# Shaping a nanobody against a LytTR-type domain

A histidine on one of the target's strands, nestled among the starting nanobody's aromatic side chains, is the landmark of this site. The target is an HTH LytTR-type domain-containing protein from Pedobacter, possibly just one domain of it.

Target sequence: MQKIILNNELTLSFEPLGKRVRLVVSTTANELVCRKETIKNLTSFLKLEENHLFKGRLQLNKHGDIIELNIQNKPTALISSKDFEQILNNLQ

Starting nanobody (VHH): DVQLVESGGGLVQAGGSLRLSCAASGFTTSRYVLYWGRQAPGKGREWVSGINPDGSTTAYASSVKGRFTISRDNAKNTLYLQMNNLKPEDTALYYCAKPKSYYDDDEGGYLEFYWGQGTQVTVSS

The predicted pose of the binder on its target:
């Protein structure tokens, strides 16, 4: 299972689900939010210089190499697009 | 009345260091991700770095990762960019940026930005 540590309390996990991935934001004890998406669509999200993915309680906003992760309309964390891409490549 | 005022730019030799500051006013800084961007002569604007509201996560363009460090002091409403091991290709006008607003989930998440006037960084070889 591939993970990105977001901060001292939160982790983003990439759980394989066939041709899809379950993106899960969790604390050490609880899952807070998840979204399912195909690896194809996640890869396509990374191709544009400016992009946006998901509606609802987890959203991703891409600005160049920087991805802003928003939970429940709050800007929560930042992720490197290269780290995101490397994890997707490892899942294939 | 959002204001973003950059300072700390200048002329520096390759390998040198500079620290940029962005004085922010007219909004609650601790509620927003804040960013640095830059624009080199004859080129489009590019994103350099971002930092989340409490400073616990940061991200960088691949071209500056390991050399630049973003930080913030919410009590002083100030965003910083420490630039080390500067290269001639870092020559640019540097801007800080603030998202205009965050909005509800169902309307999409594309963000528009306020930008400062910029501070010039020139790196000689």
């Amino acid at each position: 299972m591939q993970k990105i540590i977001l901060n001292n309390e939160l982790t983003l996990s990439f759980e394989p689900l066939g041709k899809r991935v379950r993106l899960v934001v969790s604390t050490t004890a609880n899952e807070l939010v998840c979204r399912k998406e195909t690896i194809k669509n996640l890869t396509s999200f990374l191709k544009l210089e400016e992009n946006h993915l998901f509606k609802g309680r987890l959203q991703l906003n891409k600005h160049g190499d920087i991805i802003e992760l928003n939970i429940q309309n709050k800007p929560t964390a930042l992720i490197s697009s290269k780290d995101f891409e490397q994890i997707l490549n490892n899942l294939q | 009345d959002v204001q973003l005022v950059e300072s700390g730019g200048g002329l520096v030799q390759a390998g040198g260091s500079l620290r940029l500051s962005c004085a922010a006013s007219g909004f609650t800084t601790s509620r927003y991700v804040l960013y640095w961007g830059r624009q080199a002569p004859g080129k489009g604007r590019e994103w350099v770095s971002g930092i989340n509201p409490d400073g616990s996560t940061t991200a960088y363009a691949s071209s500056v990762k390991g050399r630049f460090t973003i930080s913030r002091d919410n009590a002083k409403n100030t965003l910083y960019l420490q630039m080390n091991n500067l290269k001639p290709e870092d020559t640019a006008l540097y801007y800080c940026a603030k998202p205009k607003s965050y909005y509800d989930d169902d309307e999409g998440g594309y963000l528009e930005f306020y930008w400062g006037q910029g501070t010039q960084v020139t790196v000689s070889s």

All structures and binding effects here are computed predictions, and experiments might show something different. Numbering runs sequentially along each chain, not by an antibody scheme. Target residues are labelled as such, like the landmark, target H63; all others belong to the binder. Each variant is made from the best design so far and compared with it.

## CDR1, CDR2 and the target's strands

Q: T57 in CDR2 touches target L6, N7 and A77 and hydrogen-bonds to the backbone of target L78. D104 in CDR3 has no steady contact. What do T57N and D104E do?

A: Predicted binding stays about the same, and the starting design is kept. N57 bonds to the backbones of target L6 and L78 but gives up packing against target L6 and N7, perhaps an even trade. E104 finds no partner.

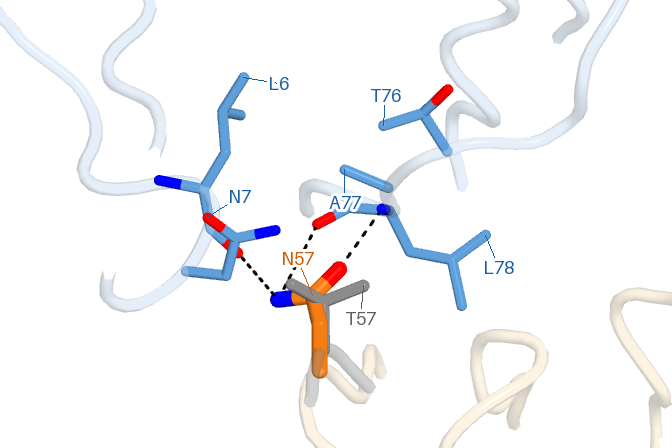
T57N beside target L6, A77 and L78, with the old side chain gray, the new one orange and the target blue. The close-ups each come from a single predicted structure, whose polar contacts are dashed; a bond that most other predictions lack is treated as absent in the text.

Q: Y35 in CDR1 rests against target H63 and I66 and hydrogen-bonds to target E68, while I51 in CDR2 grazes target L78. How do Y35M and I51L fare?

A: The modelled interface deteriorates sharply, with no reliable placement of the binder. Methionine has neither tyrosine's ring nor its hydroxyl, a plausible cause, although I51L may contribute.

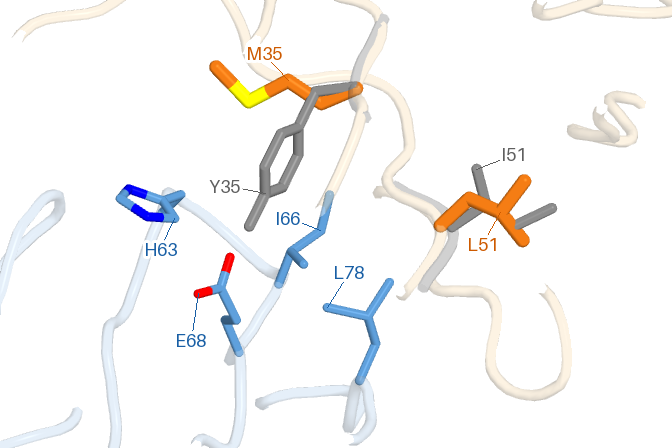
Y35M and I51L, overlaid on the earlier pose, near target H63, I66, E68 and L78.

Q: N52 in CDR2 bonds to the backbone of target T76, and Y102 in CDR3 lies against target P75. What follows from N52I with Y102N?

A: The pair leaves predicted binding essentially unchanged and is not kept. I52 packs against target T76, A77 and L78, while N102 makes no steady contact. The new nonpolar packing may offset the lost hydrogen bond and ring.

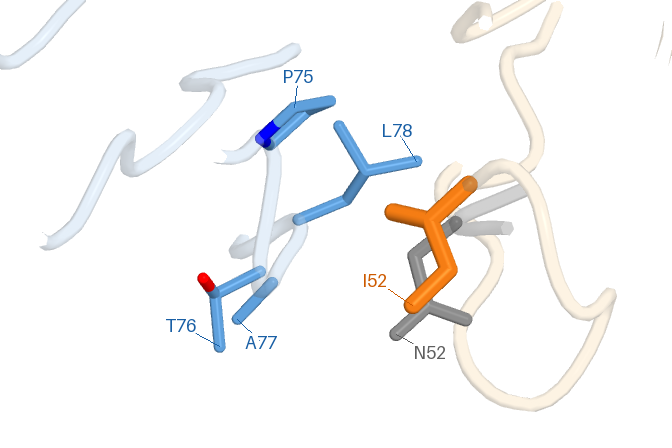
N52I with target P75, T76, A77 and L78.

Q: A59 in CDR2 sits against target I66, L78 and I79. What if A59S accompanies Y35I, which replaces the tyrosine contacting target H63, I66 and E68?

A: Binding is predicted to weaken greatly, and no trustworthy pose emerges. Isoleucine cannot supply tyrosine's hydrogen bond, and serine brings a hydroxyl into a nonpolar patch. Either could be responsible.

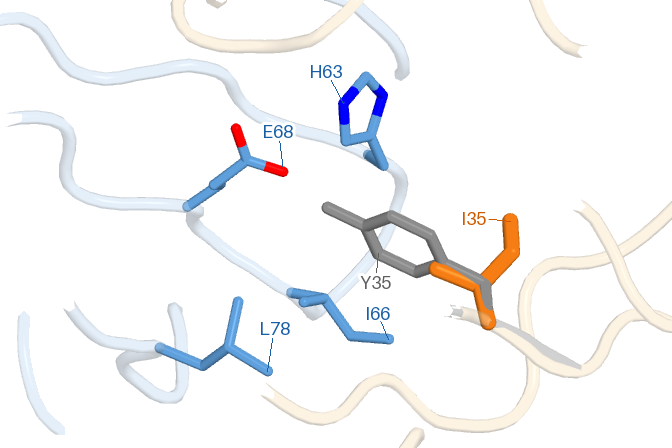
Y35I, overlaid on the earlier pose, near target H63, I66 and E68.

## CDR3 and the patch around target L78

Q: Neither P99 nor D104 in CDR3 holds a steady contact with the target. Do P99S and D104Y matter?

A: They are predicted to strengthen binding greatly, giving a new best design so far. Y104 reaches target H52 and Q59, although V33 slips off target P75 and L111 loosens from target H63. The ring probably supplies packing that neither aspartate nor glutamate offers here. S99 has no steady partner, but removing proline could help the loop rearrange.

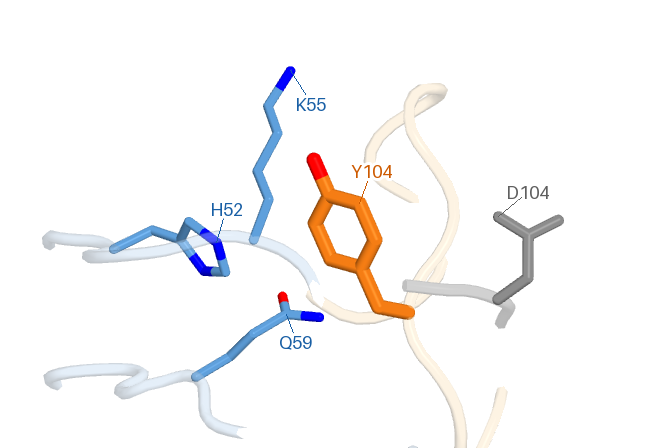
D104Y near target H52, K55 and Q59, with the earlier binder overlaid on the variant's pose.

Q: T57 still touches target L6, N7 and A77 and bonds to target L78, and F113 in CDR3 leans on target H63. What comes of T57V with F113L?

A: A large loss of binding is predicted, and the pose becomes uncertain. Valine resembles threonine in shape but lacks its hydroxyl, so a lost backbone bond is one suspect. The missing ring beside target H63 is another.

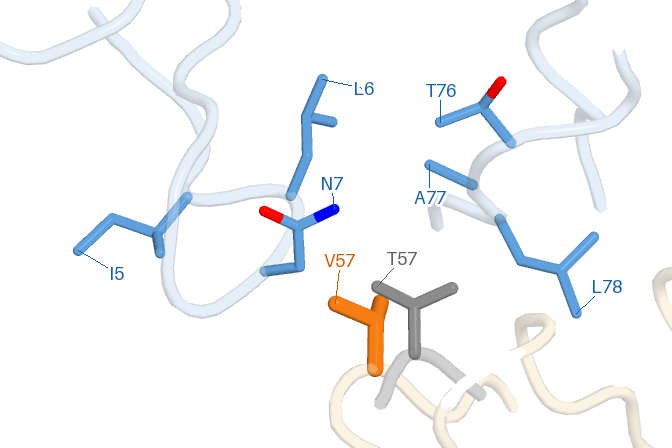
T57V among target L6, N7, A77 and L78.

Q: Suppose T57V, replacing the same threonine bonded to target L78, comes with L111N, at a CDR3 leucine that only brushes target N61 and H63. What then?

A: Again the modelled interface deteriorates severely, leaving no dependable pose. Suspicion grows around the shared T57V, though neither variant tests it alone.

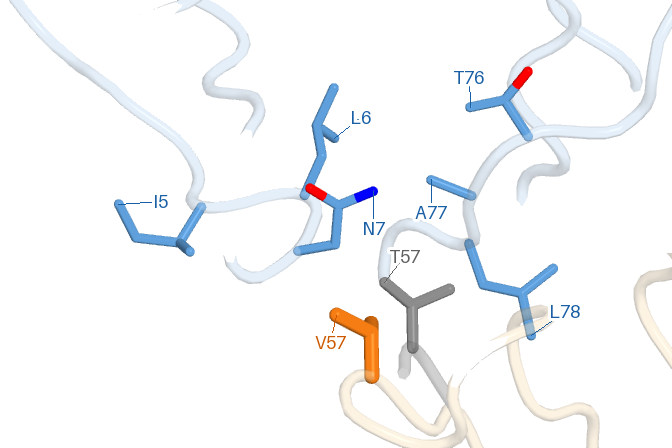
T57V with target I5, L6, N7 and T76 to L78.

Q: V33 in CDR1 contacts target E68 and L78, and T57 spans target L6, N7, A77 and L78. How does the design respond to V33H and T57L?

A: Predicted binding is much weaker. H33 gains contacts, including a hydrogen bond to target N70, but L57 merely touches target L6 and A77, and Y104 leaves target Q59. Losing the backbone bond at position 57 may outweigh the gains.

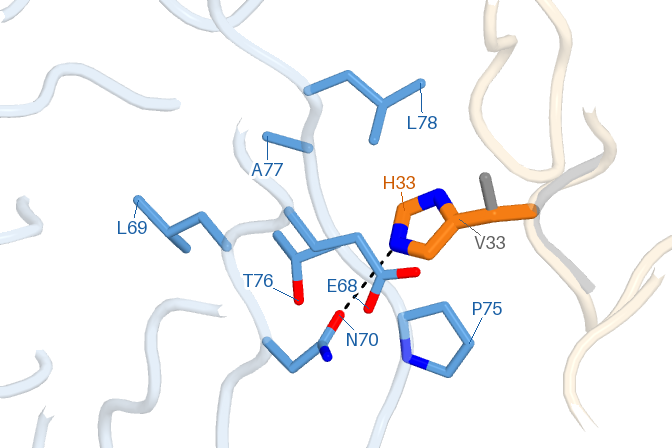
V33H facing target E68, N70, P75 and L78.

Q: Take the same V33, against target E68 and L78, and T57, bonded to target L78. What about V33F with T57S?

A: The modelled interface improves, and both mutations are carried forward. F33 spreads across target E68 and P75 to L78. S57 bonds to the backbones of target L6 and L78, and Y104 trades packing on target Q59 for a bond through its own backbone. A broad ring and a compact hydroxyl both seem suited to these strands, but their shares cannot be separated.

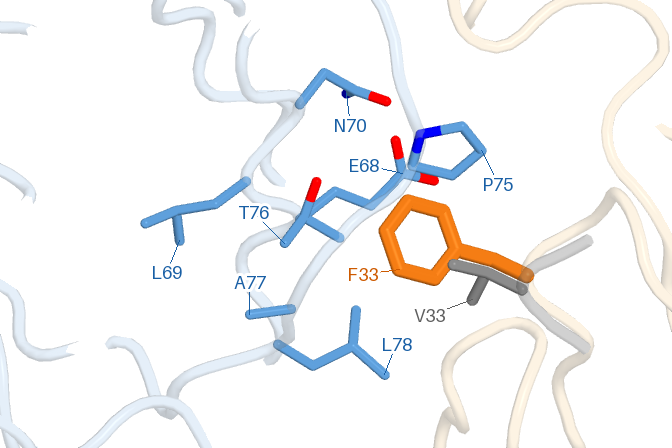
V33F facing target E68 and P75 to L78.

## Around the backbones of target L6 and L78

Q: S57 now bridges the backbones of target L6 and L78, and A59 fits against target I66, L78 and I79. What is the effect of S57W and A59W?

A: The pair is predicted to weaken binding drastically, and the binder cannot be placed with confidence. Two tryptophans probably need more room than this close approach allows.

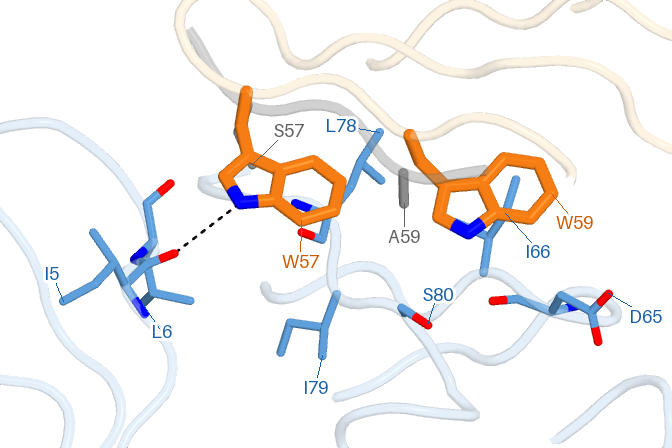
S57W and A59W near target L6, I66, L78 and I79.

Q: N52 bonds to the backbone of target T76, as S57 does to target L6 and L78. What happens when they swap side chains, as N52S and S57N?

A: The modelled interface deteriorates greatly. S52 hardly reaches the target, N57 bonds only to target L6, and A59 loses target L78 and I79. Since isoleucine is tolerated at position 52 in an earlier pair, serine's problem may be losing the bond without adding packing. S57N may add to the cost.

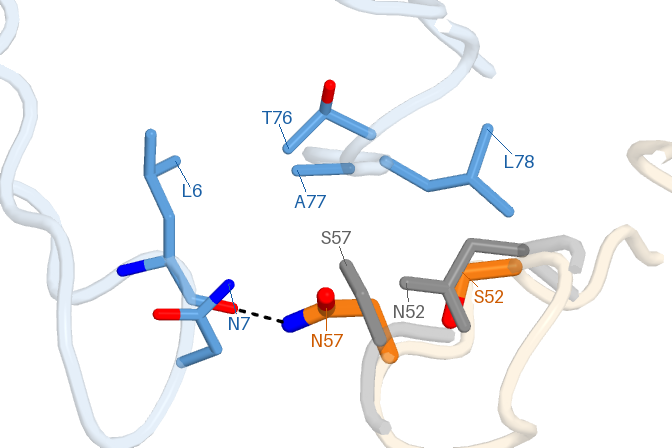
N52S and S57N beside target L6, T76, A77 and L78.

Q: S57G removes the side chain linking target L6 and L78, and F113L replaces the ring on target H63. Where does that leave the design?

A: Binding is expected to be far weaker. G57 only skims target L78, and L113 scarcely meets target H63. Y35 also loses target I66, and A59 loses target I79, suggesting that the loosening spreads beyond the mutated sites.

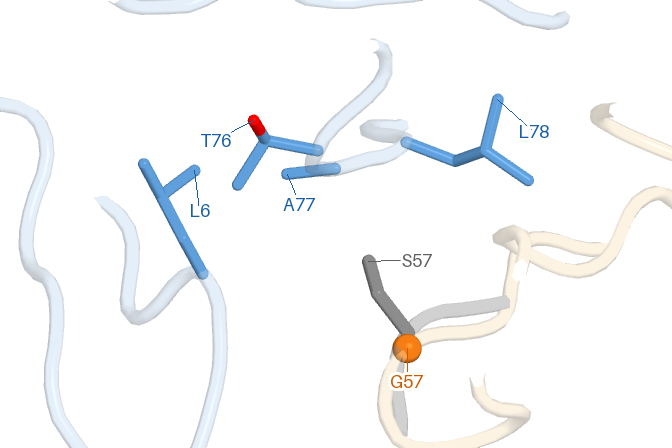
S57G beside target L6, A77 and L78.

Q: Y35 contacts target H63, I66 and E68, and S57 holds the backbones of target L6 and L78. How do Y35L and S57P turn out?

A: Predicted binding falls steeply, with no credible pose to inspect. Neither new side chain can hydrogen-bond, and proline may also distort CDR2, so both mutations are plausible causes.

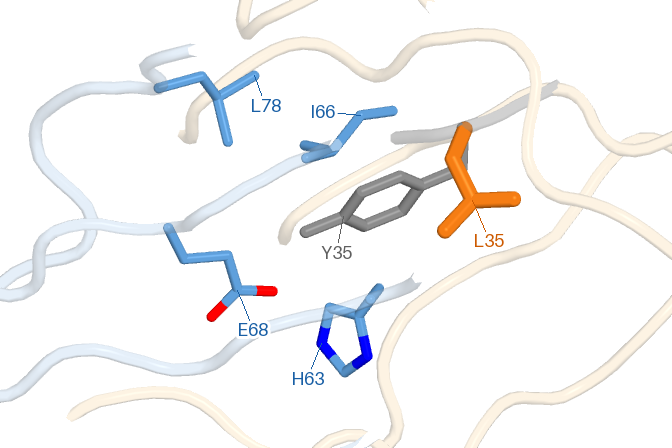
Y35L, overlaid on the earlier pose, near target H63, I66 and E68.

Q: Y102 lies on target P75, and its backbone now bonds to target N61 and N70. What if Y102I is paired with S57V, at the serine bridging target L6 and L78?

A: This variant is predicted to weaken binding substantially. V57 touches target A77 and L78 without hydrogen-bonding, and I102 makes only glancing contact with target N73 and P75. That fits a need for a polar group at position 57, though the lost ring may matter too.

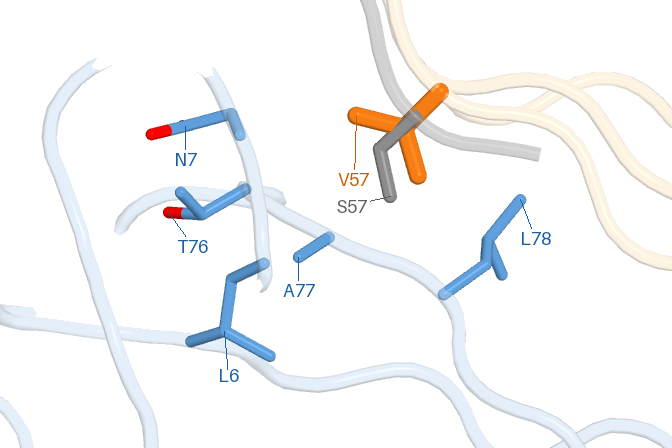
S57V with target L6, N7, A77 and L78.

## CDR3 and the strands around target H63

Q: Y104 packs against target H52 and bonds through its backbone to target Q59, while S57 links target L6 and L78. What do S57N and Y104D bring?

A: The modelled interface deteriorates badly. N57 keeps both backbone bonds, whereas D104 has no lasting contact. The lost tyrosine is therefore the likelier cause, in line with the earlier gain from the pair containing D104Y.

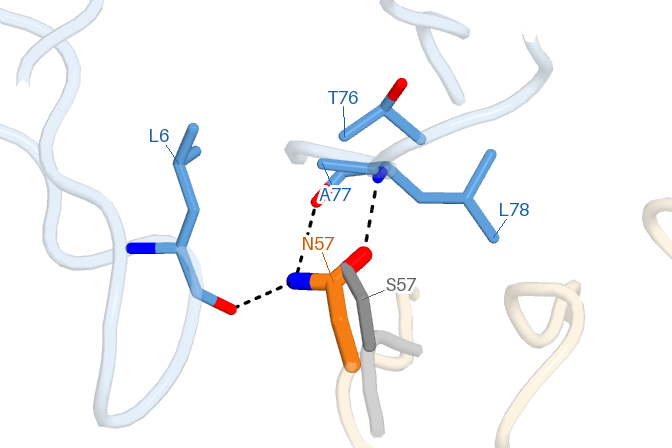
S57N next to target L6, T76, A77 and L78.

Q: G50 in CDR2 lies just within reach of target I66 and L78, and Y102 engages target N61, N70 and P75. How do G50W and Y102Q affect the complex?

A: Much weaker binding is predicted, and no convincing pose remains. Tryptophan may not fit where glycine sits. Position 102 accepts asparagine in an earlier design, which points tentatively toward G50W.

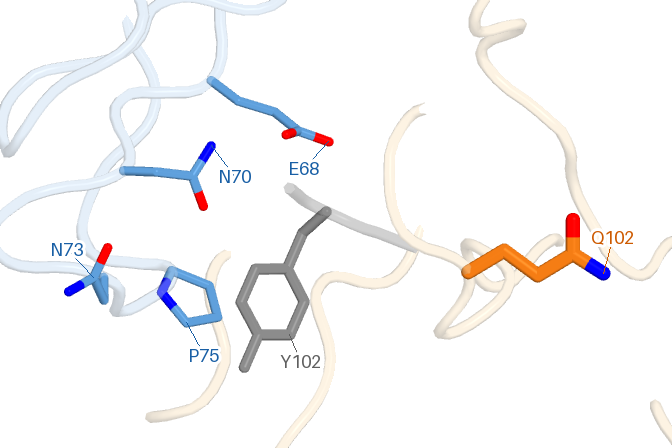
Y102Q, overlaid on the earlier pose, near target N70, N73 and P75.

Q: Y102 has those same contacts with target N61, N70 and P75, while E107 in CDR3 has no steady partner. What results from Y102W and E107P?

A: Binding is predicted to strengthen, making this the best design so far. W102 stays on target P75 without the backbone bonds, and P107 makes no steady contact, so their own contacts do not explain the gain. Elsewhere, Y104 shifts its packing from target H52 to target Q59 and N70, and Y110 gains target H63. The pair may settle CDR3 into a better-fitting shape.

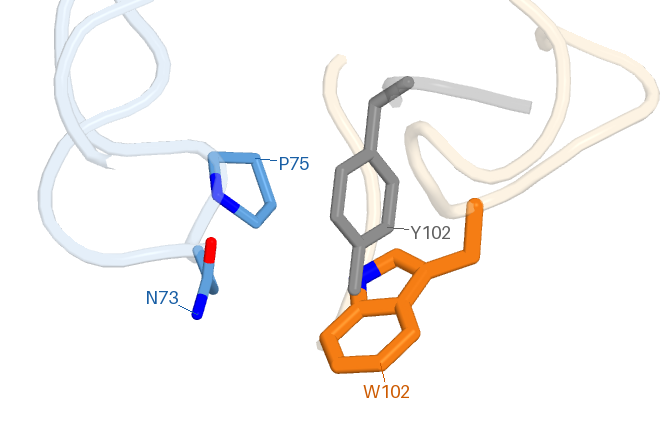
Y102W near target N73 and P75, with the earlier binder overlaid on the variant's pose.

Q: A59 touches target I66, L78 and I79, and Y110 in CDR3 covers target E50, N51, H52, N61 and H63. What changes with A59I and Y110H?

A: The modelled interface deteriorates, so neither is kept. I59 retains alanine's contacts and adds target S80, but H110 has no steady hold. Y35 loses target H63, and framework residues W47 and S62 each lose a hydrogen bond, to target E50 and D65 respectively. Losing the tyrosine's broad packing is a likely cause, although the bulkier I59 could also nudge the binder.

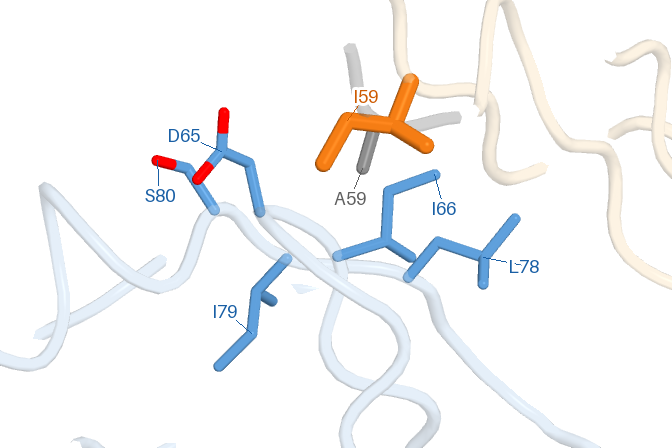
A59I against target I66, L78, I79 and S80.

## The whole interface

The best design overall carries V33F, T57S, P99S, Y102W, D104Y and E107P. It is predicted to bind far more strongly than the starting nanobody, and its interface is modelled with confidence.

Final sequence: DVQLVESGGGLVQAGGSLRLSCAASGFTTSRYFLYWGRQAPGKGREWVSGINPDGSSTAYASSVKGRFTISRDNAKNTLYLQMNNLKPEDTALYYCAKSKSWYYDDPGGYLEFYWGQGTQVTVSS

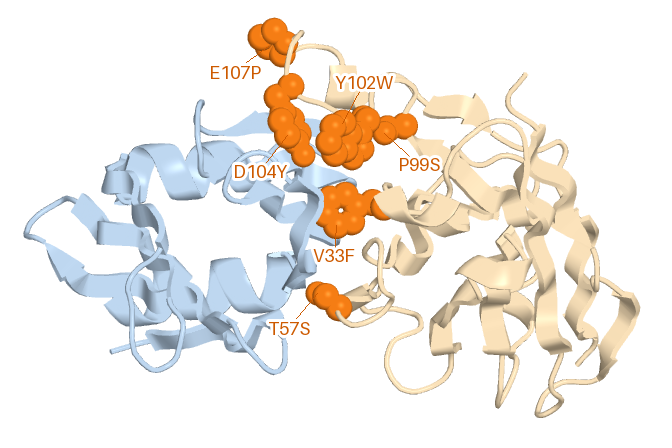
The final complex, with the target pale blue, the binder pale orange and the side chains that differ from the start as orange spheres.

Because every variant pairs two mutations, preferences at single positions are inferences. In CDR2, the predictions favor a small polar side chain at position 57, with serine bridging the backbones of target L6 and L78. Threonine is workable, and asparagine is tolerated in only one of its pairings. Nearby, they favor keeping G50 and A59 small, and giving position 52 enough reach to bond with or pack against target T76.

Elsewhere the predictions favor aromatic rings: F33 along target P75 to L78, W102 on target P75, Y104 near target Q59 and N70, and Y35, Y110 and F113 around target H63, with Y35 also bonding to target E68. W47, P53, S62 and Y103 make contacts too, but their alternatives are untested.

The changes to avoid, as far as the predictions go, are nonpolar residues or glycine at position 57, bulk at positions 50 and 59, aliphatic replacements for Y35 or F113, and smaller polar replacements for Y104 or Y110.